Researcher: The target is a Cyanovirin-N domain-containing protein from Rhizoctonia solani, and the binder is a nanobody.

The target sequence is: MRFTTIVTLSFITAAFGAPFAKRQEQLNGNVLFCTERDFAGVCARTPPTDGGCKGLNDIFNRNISSFQIEPEGAFVCVLWSDANCQGSNPGGWIRASIADLSVINFENTASSYQCKSA

The starting nanobody is: DVQLVESGGGLVQPGGSLRLSCAASGRVSSIYTMGWFRQAPGKEREFIGAISSDESILYYALSEKGRFTISRDNSKNTLYLQMNSLRPEDTAVYYCAASDSGGPRPSTMHYWGQGTLVTVSS

Modelled complex:
Amino acid sequence: MRFTTIVTLSFITAAFGAPFAKRQEQLNGNVLFCTERDFAGVCARTPPTDGGCKGLNDIFNRNISSFQIEPEGAFVCVLWSDANCQGSNPGGWIRASIADLSVINFENTASSYQCKSA
Amino acid sequence: DVQLVESGGGLVQPGGSLRLSCAASGRVSSIYTMGWFRQAPGKEREFIGAISSDESILYYALSEKGRFTISRDNSKNTLYLQMNSLRPEDTAVYYCAASDSGGPRPSTMHYWGQGTLVTVSS
């Protein structure tokens, strides 16, 4: 296996110096988002990628009222008003739970989110 | 196209458990999301939960959290619903549904099973 021969022995001995197009790594932990306040209604739980923009689709687009990082502090996320992590983001980098997104004037507003290592 | 067949329904005592299965056949490679709904007599169809084909996204309605668990065996193209601590109000026809493109919204569920009846009664 050409790729594993170059890489597997080097996992022990080498960081390859050539820049590769970085794949976005899955973060440890989950985001949880729900259509109603206090994590009620319909929810989705999914691990985010590091730096990757994710759209809120289907019933969640412009329709979430609570948002949580599990466990608290595992990473940080930002909610965006428009798709593709564009528009306004009044909550900034979120580290924990927001049981009621109306407290940052963002209830039923987010269309995308993006997370990164803390 | 895609056919969904539910099984495992029946009569169970309050506090009991059941495991429902939904076997998918036909053009199964196009399935993106599979999920469970239920409809009690005289009520609207209710979403229970769903899971994406790569199992990276779990959808659920909070009211059923803690008693019901959804899992998926992609090698058998089968969706499961484990129901614990059953109550008389869980009596309903339970439907399996699948989508080739979306989340758990009924309007995006393209394929539906015929349903399996669960009766919870002493």

Where do they meet?

Modeller: The site includes the target's strand from Val42 to Thr46 and its loop from Asn57 to Phe60. The nanobody lays CDR2 and neighbouring framework residues along the strand, while CDR3 reaches the loop. Numbering is sequential along each chain, not by an antibody scheme. Every structure and binding outcome here is a prediction from a computed interface, not a measurement.

Researcher: Describe how the design with binder mutations Ser52 to Thr and Ile57 to Thr binds compared with the start.

Modeller: It is predicted to bind far more tightly, and becomes the baseline for further mutations. Binder Ile57 only grazes the strand, whereas Thr57 rests against target Thr46 and hydrogen-bonds to it. Threonine offers both a methyl and a hydroxyl, which plausibly suits that partner. Position 52 has no stable contact either way, though the paired mutations prevent assigning credit. As the pose shifts, binder Ser56 trades a backbone hydrogen bond to target Thr46 for contact with target Pro47, and binder Tyr60 loses its hydrogen bond to target Arg45.

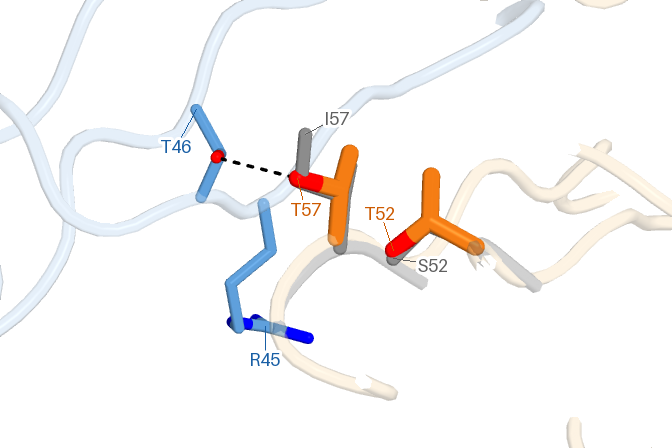
Ser52 to Thr and Ile57 to Thr are shown with old side chains in gray, new ones in orange, and target Arg45 and Thr46 in blue. Here and below, any dashes link polar atoms that lie close in one sampled model; some don't hold up in repeat predictions, and the text doesn't count them.

Researcher: Which direction does binding move with Leu58 to Glu?

Modeller: Predicted binding stays about flat, so Leu58 remains. Both residues pair their backbone with that of target Arg45, and glutamate adds a salt bridge to it. The cost of taking charged groups out of water may offset that attraction.

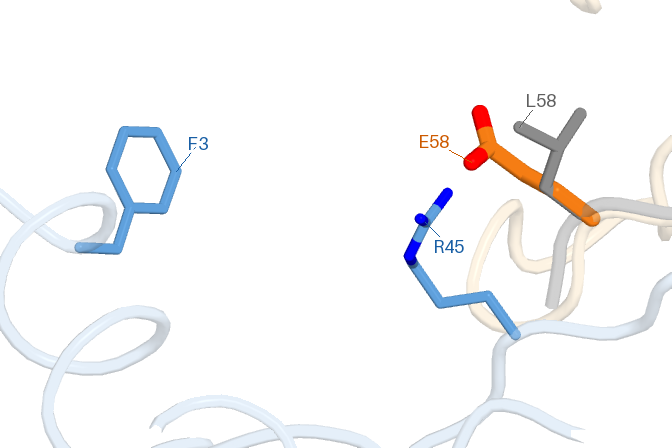
Leu58 to Glu is shown with target Phe3 and Arg45.

Researcher: A colleague thinks Ser56 to Gly binds more poorly than the baseline. Is that so?

Modeller: No, modelled binding is comparable, and the baseline stands. Serine's contact with target Pro47 gives way to a backbone hydrogen bond from glycine to target Thr46, perhaps a roughly even exchange.

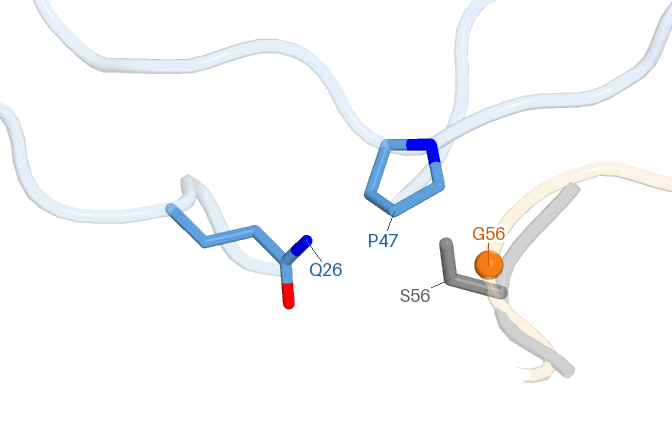
Ser56 to Gly is shown with target Gln26 and Pro47.

Researcher: Choose one label for Gly103 to Asp: beneficial, detrimental or neutral.

Modeller: Detrimental, by the prediction, so it is dropped. In the baseline this CDR3 glycine has no lasting contact with the target. Aspartate touches target Asn57 but also brings its negative charge near target Asp58, and the repulsion probably outweighs the added contact.

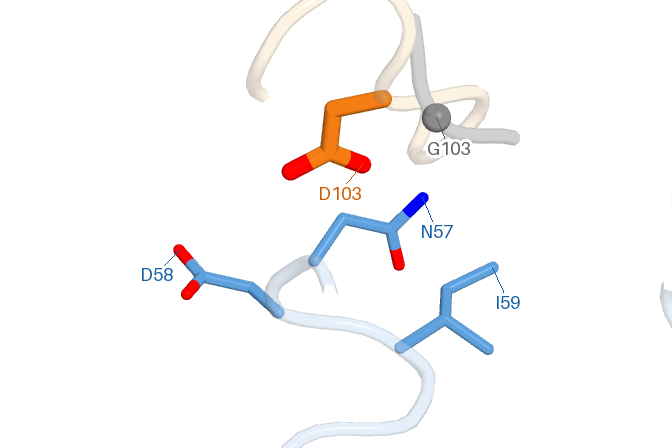
Gly103 to Asp is shown with target Asn57, Asp58 and Ile59.

Researcher: What would you expect Tyr59 to Leu to do to binding, if anything?

Modeller: I would expect it to weaken binding greatly, so tyrosine stays. In CDR2, Tyr59 lies against target Ala44 and Phe60, spanning strand and loop. With leucine, the nanobody has no reliable predicted placement. Leucine is hydrophobic too, which suggests that the ring's reach or flat shape matters.

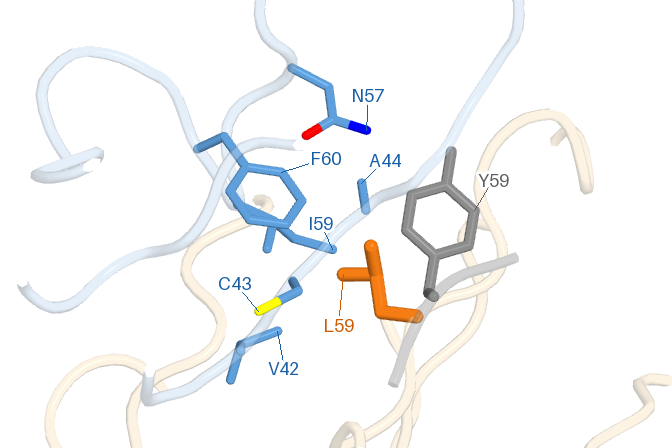
Tyr59 to Leu is shown with target residues including Ala44 and Phe60.

Researcher: How does the design with Ser56 to Asn and Thr57 to Val compare with the baseline?

Modeller: It is predicted to bind more weakly and is set aside. Binder Asn56 replaces the contact with target Pro47 by a hydrogen bond to target Gln26 and a backbone one to target Thr46. Binder Val57 still touches Thr46 but, lacking a hydroxyl, loses threonine's hydrogen bond. That loss may be responsible, although the two effects cannot be separated.

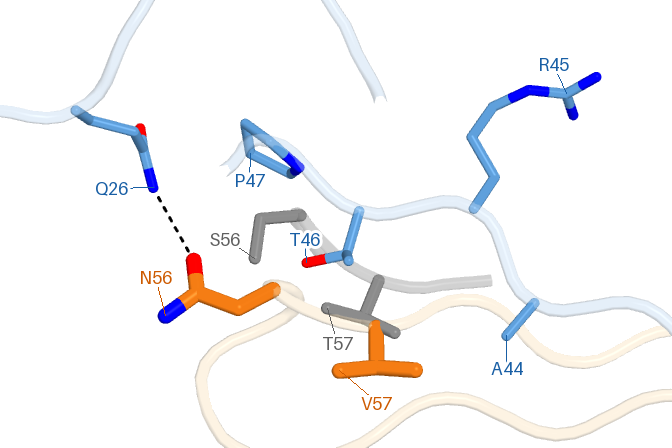
Ser56 to Asn and Thr57 to Val are shown with target Gln26, Thr46 and Pro47.

Researcher: Which way does binding go with Thr57 to Glu and Leu58 to Gln?

Modeller: Sharply downward in the prediction, and neither is kept. In the baseline, these positions hydrogen-bond to target Thr46 and the backbone of target Arg45. This design yields no trustworthy pose, so its contacts are unknown. A long, charged glutamate may fit poorly in threonine's place, but glutamine could contribute too.

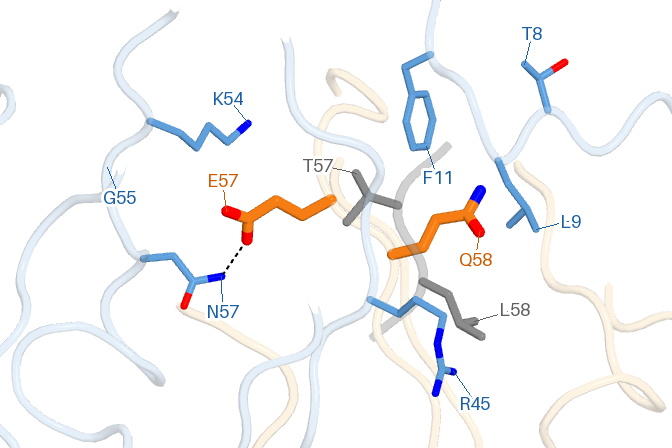
Thr57 to Glu and Leu58 to Gln are shown with target residues including Arg45, Lys54 and Asn57.

Researcher: My colleague suspects that Arg105 to Ile weakens binding. Do you agree?

Modeller: No, predicted binding is similar, and Arg105 stays in CDR3. Arginine touches target Asp58 and Ile59 and hydrogen-bonds to the Asp58 backbone. Isoleucine retains only the Ile59 contact. Either the polar interaction adds little, or hydrophobic packing makes up for it.

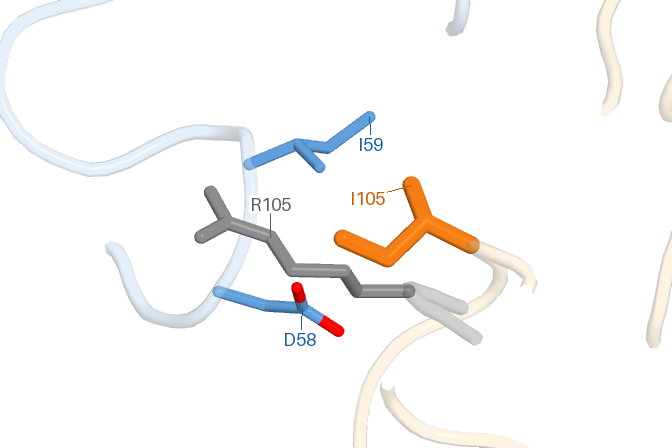
Arg105 to Ile is shown with target Asp58 and Ile59.

Researcher: Is Thr57 to Gln with Gly103 to Ser beneficial, detrimental or neutral?

Modeller: It is predicted to be strongly detrimental, so the baseline holds. The threonine being replaced bonds to target Thr46, while the glycine has no regular partner. No dependable pose emerges for the new pair. Disturbing the Thr46 contact is a plausible cause, but serine could also restrict the shape of CDR3.

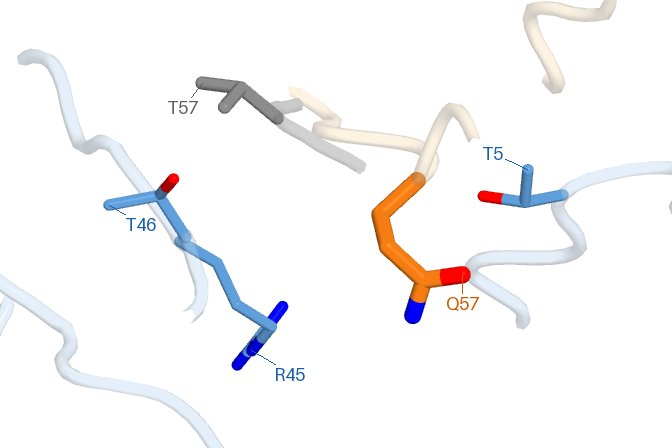
Thr57 to Gln is overlaid on the earlier pose with target Thr5, Arg45 and Thr46.

Researcher: What do you expect from Leu58 to Trp?

Modeller: Probably nothing: computed binding is about the same, and leucine remains. Tryptophan preserves the backbone hydrogen bond with target Arg45. Since leucine, glutamate and tryptophan fare alike, this position seems to work mainly through its backbone.

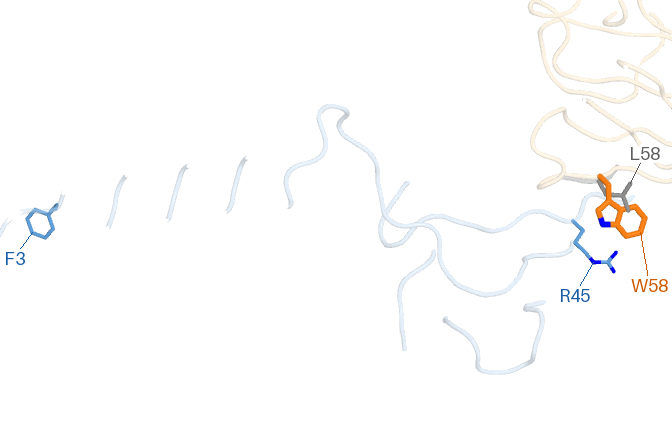
Leu58 to Trp is shown with target Phe3 and Arg45.

Researcher: Describe binding with Ser53 to Gly and Tyr59 to Asp, relative to the baseline.

Modeller: It is predicted to be much weaker, and both are discarded. Binder Ser53 has no stable target contact, whereas Tyr59 sits against target Ala44 and Phe60. The new design cannot be placed with confidence. A small, charged aspartate seems ill suited to that nonpolar patch, though glycine might also loosen CDR2.

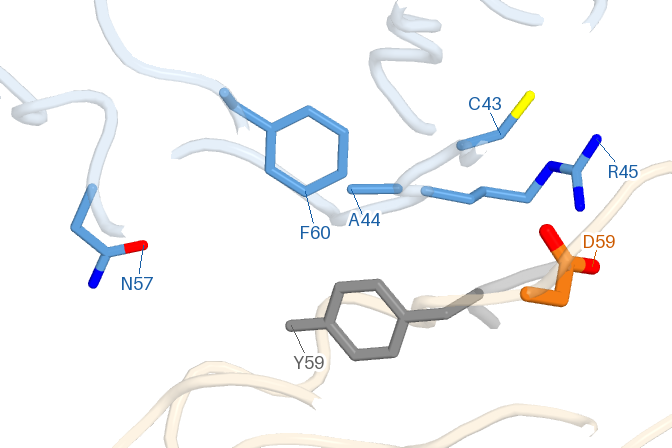
Tyr59 to Asp is shown with target residues including Ala44, Arg45 and Phe60.

Researcher: Where does binding move with Ser56 to Val and Pro104 to Asn?

Modeller: Far downward, as modelled, so neither carries forward. Valine touches target Pro47 just as serine does. Binder Pro104, however, nestles against target Ile59 and Phe60, while asparagine only brushes those two and Asp58. Losing proline's rigid, nonpolar ring is the more visible explanation, but valine may share the blame.

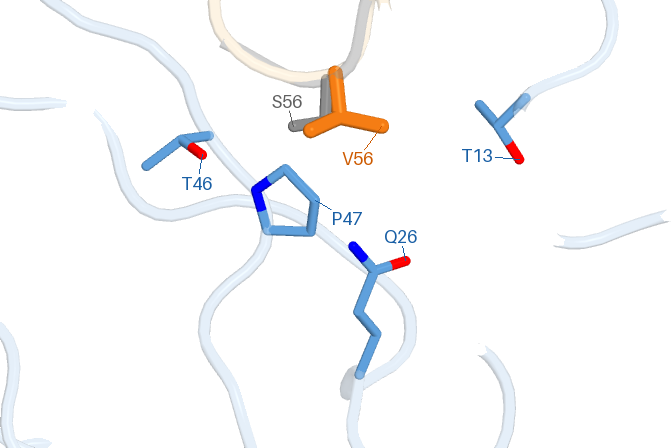
Ser56 to Val is shown with target residues including Thr46 and Pro47.

Researcher: Is my colleague right that Pro106 to Ile binds more poorly than the baseline?

Modeller: No, it is predicted to bind more strongly, and Ile106 joins Thr52 and Thr57 in the new baseline. Proline here makes no sustained contact, while isoleucine reaches from CDR3 to target Ile59. The pose shifts, with binder Pro104 leaving target Ile59 and binder Arg105 no longer packing against target Asp58. The match between two branched hydrophobic side chains appears to outweigh those losses.

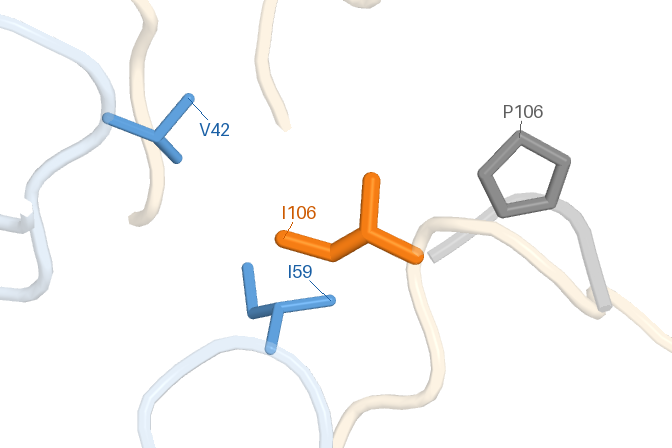
Pro106 to Ile is shown with target Val42 and Ile59.

Researcher: Which label fits Thr57 to Tyr with Tyr59 to His: beneficial, detrimental or neutral?

Modeller: Severely detrimental in the prediction, so neither is adopted. The mutations replace the residues that meet target Thr46, Ala44 and Phe60, and no credible pose results. Tyrosine may be too bulky at binder position 57, and histidine too small or polar at 59, but their shares are unknown.

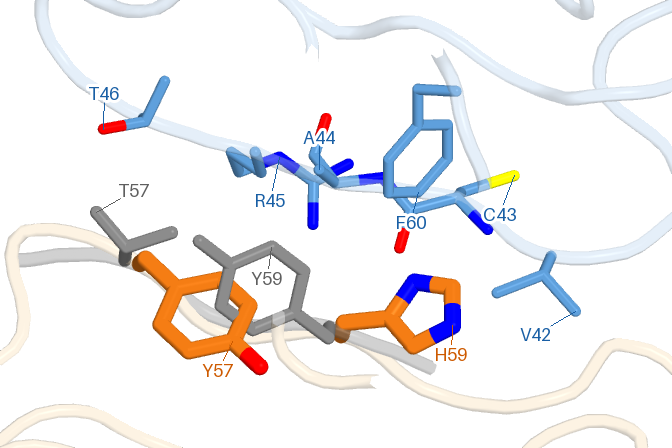
Thr57 to Tyr and Tyr59 to His are overlaid on the earlier pose with target Ala44, Thr46 and Phe60.

Researcher: What would Ser107 to Leu do to binding strength, if anything?

Modeller: I would expect essentially nothing, and the baseline is unchanged. This CDR3 serine skims target Asp58 and Ile59, and leucine makes fuller contact with Ile59. With binder Ile106 already there, another hydrophobic partner may have little to add.

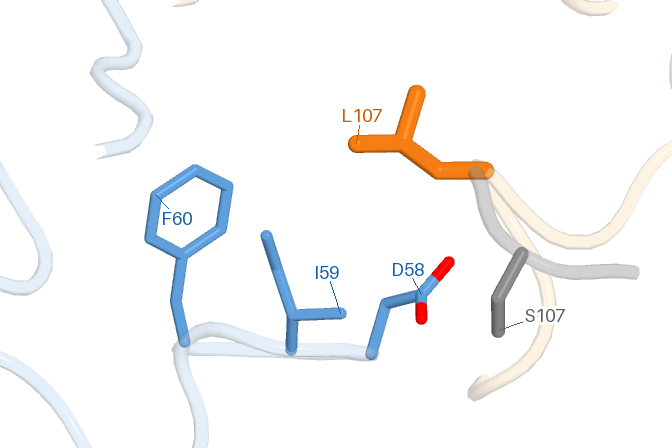
Ser107 to Leu is shown with target Asp58, Ile59 and Phe60.

Researcher: How does the Thr108 to Gly design bind compared with the baseline?

Modeller: It is predicted to bind about as well, so Thr108 stays. Neither residue makes a persistent target contact, which is consistent with this part of CDR3 lying outside the interface.

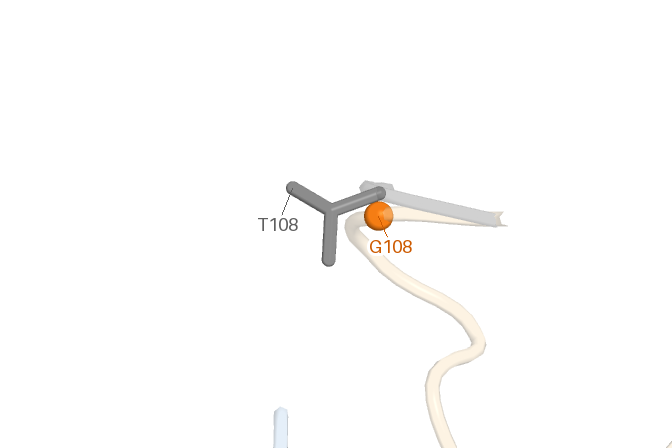
Thr108 to Gly is shown with no target residue close enough to draw.

Researcher: In which direction does Tyr59 to Glu move binding?

Modeller: Steeply downward in the prediction, and tyrosine is retained. The ring that meets target Ala44 and Phe60 gives way to a flexible, charged chain, leaving the pose unresolved. Together with the leucine design, this suggests that the patch needs a large aromatic partner.

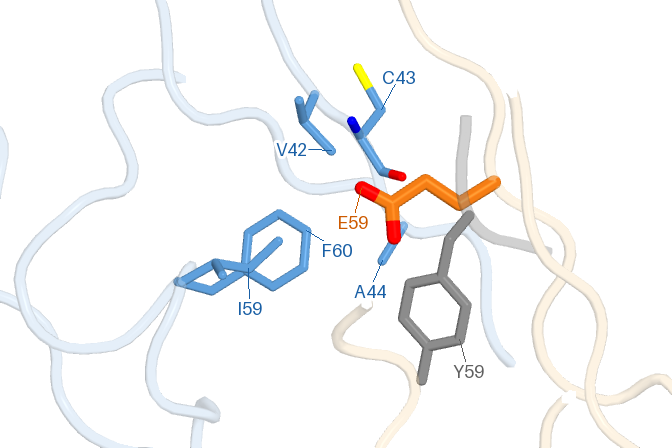
Tyr59 to Glu is overlaid on the earlier pose with target residues including Ala44 and Phe60.

Researcher: Which design is best overall?

Modeller: The one carrying Ser52 to Thr, Ile57 to Thr and Pro106 to Ile. It is predicted to bind far better than the start, with moderate confidence in its interface.

Its sequence is: DVQLVESGGGLVQPGGSLRLSCAASGRVSSIYTMGWFRQAPGKEREFIGAITSDESTLYYALSEKGRFTISRDNSKNTLYLQMNSLRPEDTAVYYCAASDSGGPRISTMHYWGQGTLVTVSS

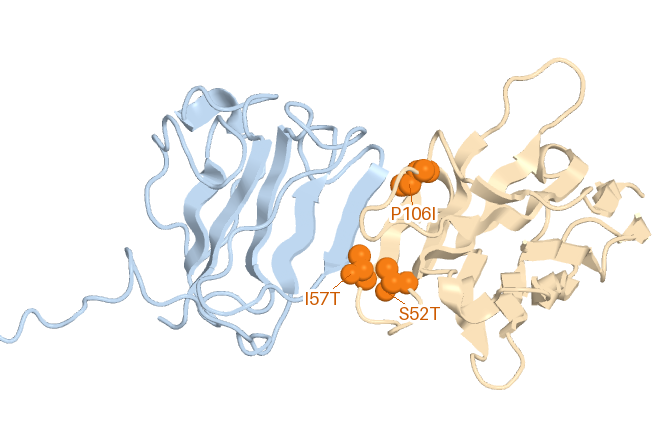
The whole complex is shown with the target in pale blue, the binder in pale orange, and side chains that differ from the start as orange spheres.

Researcher: What does this target want from a binder?

Modeller: The predictions favor backbone pairing along the strand and its adjoining loop, with binder Leu58, Tyr60 and Leu62 bonded to target Arg45, Cys43 and Gly41, respectively. Framework residues Phe47, Tyr60 and Leu62 also cover target Val42, Leu32 and Ala40, though no mutation tests them.

The clearest side-chain preference is for tyrosine at binder position 59, against target Ala44 and Phe60. The predictions also favor a hydrophobic residue at binder 106 for target Ile59, and a small hydroxyl-bearing threonine at binder 57 for target Thr46. Binder Pro104, which ends up against target Asn57, looks worth keeping, although the evidence for both 57 and 104 comes only from paired mutations.

Binder positions 56, 58, 105, 107 and 108 tolerate the single substitutions tried, without clear gain. The predictions argue against smaller or charged replacements for binder Tyr59, a negative charge at binder 103 beside target Asp58, and, less certainly, long or bulky side chains at binder 57.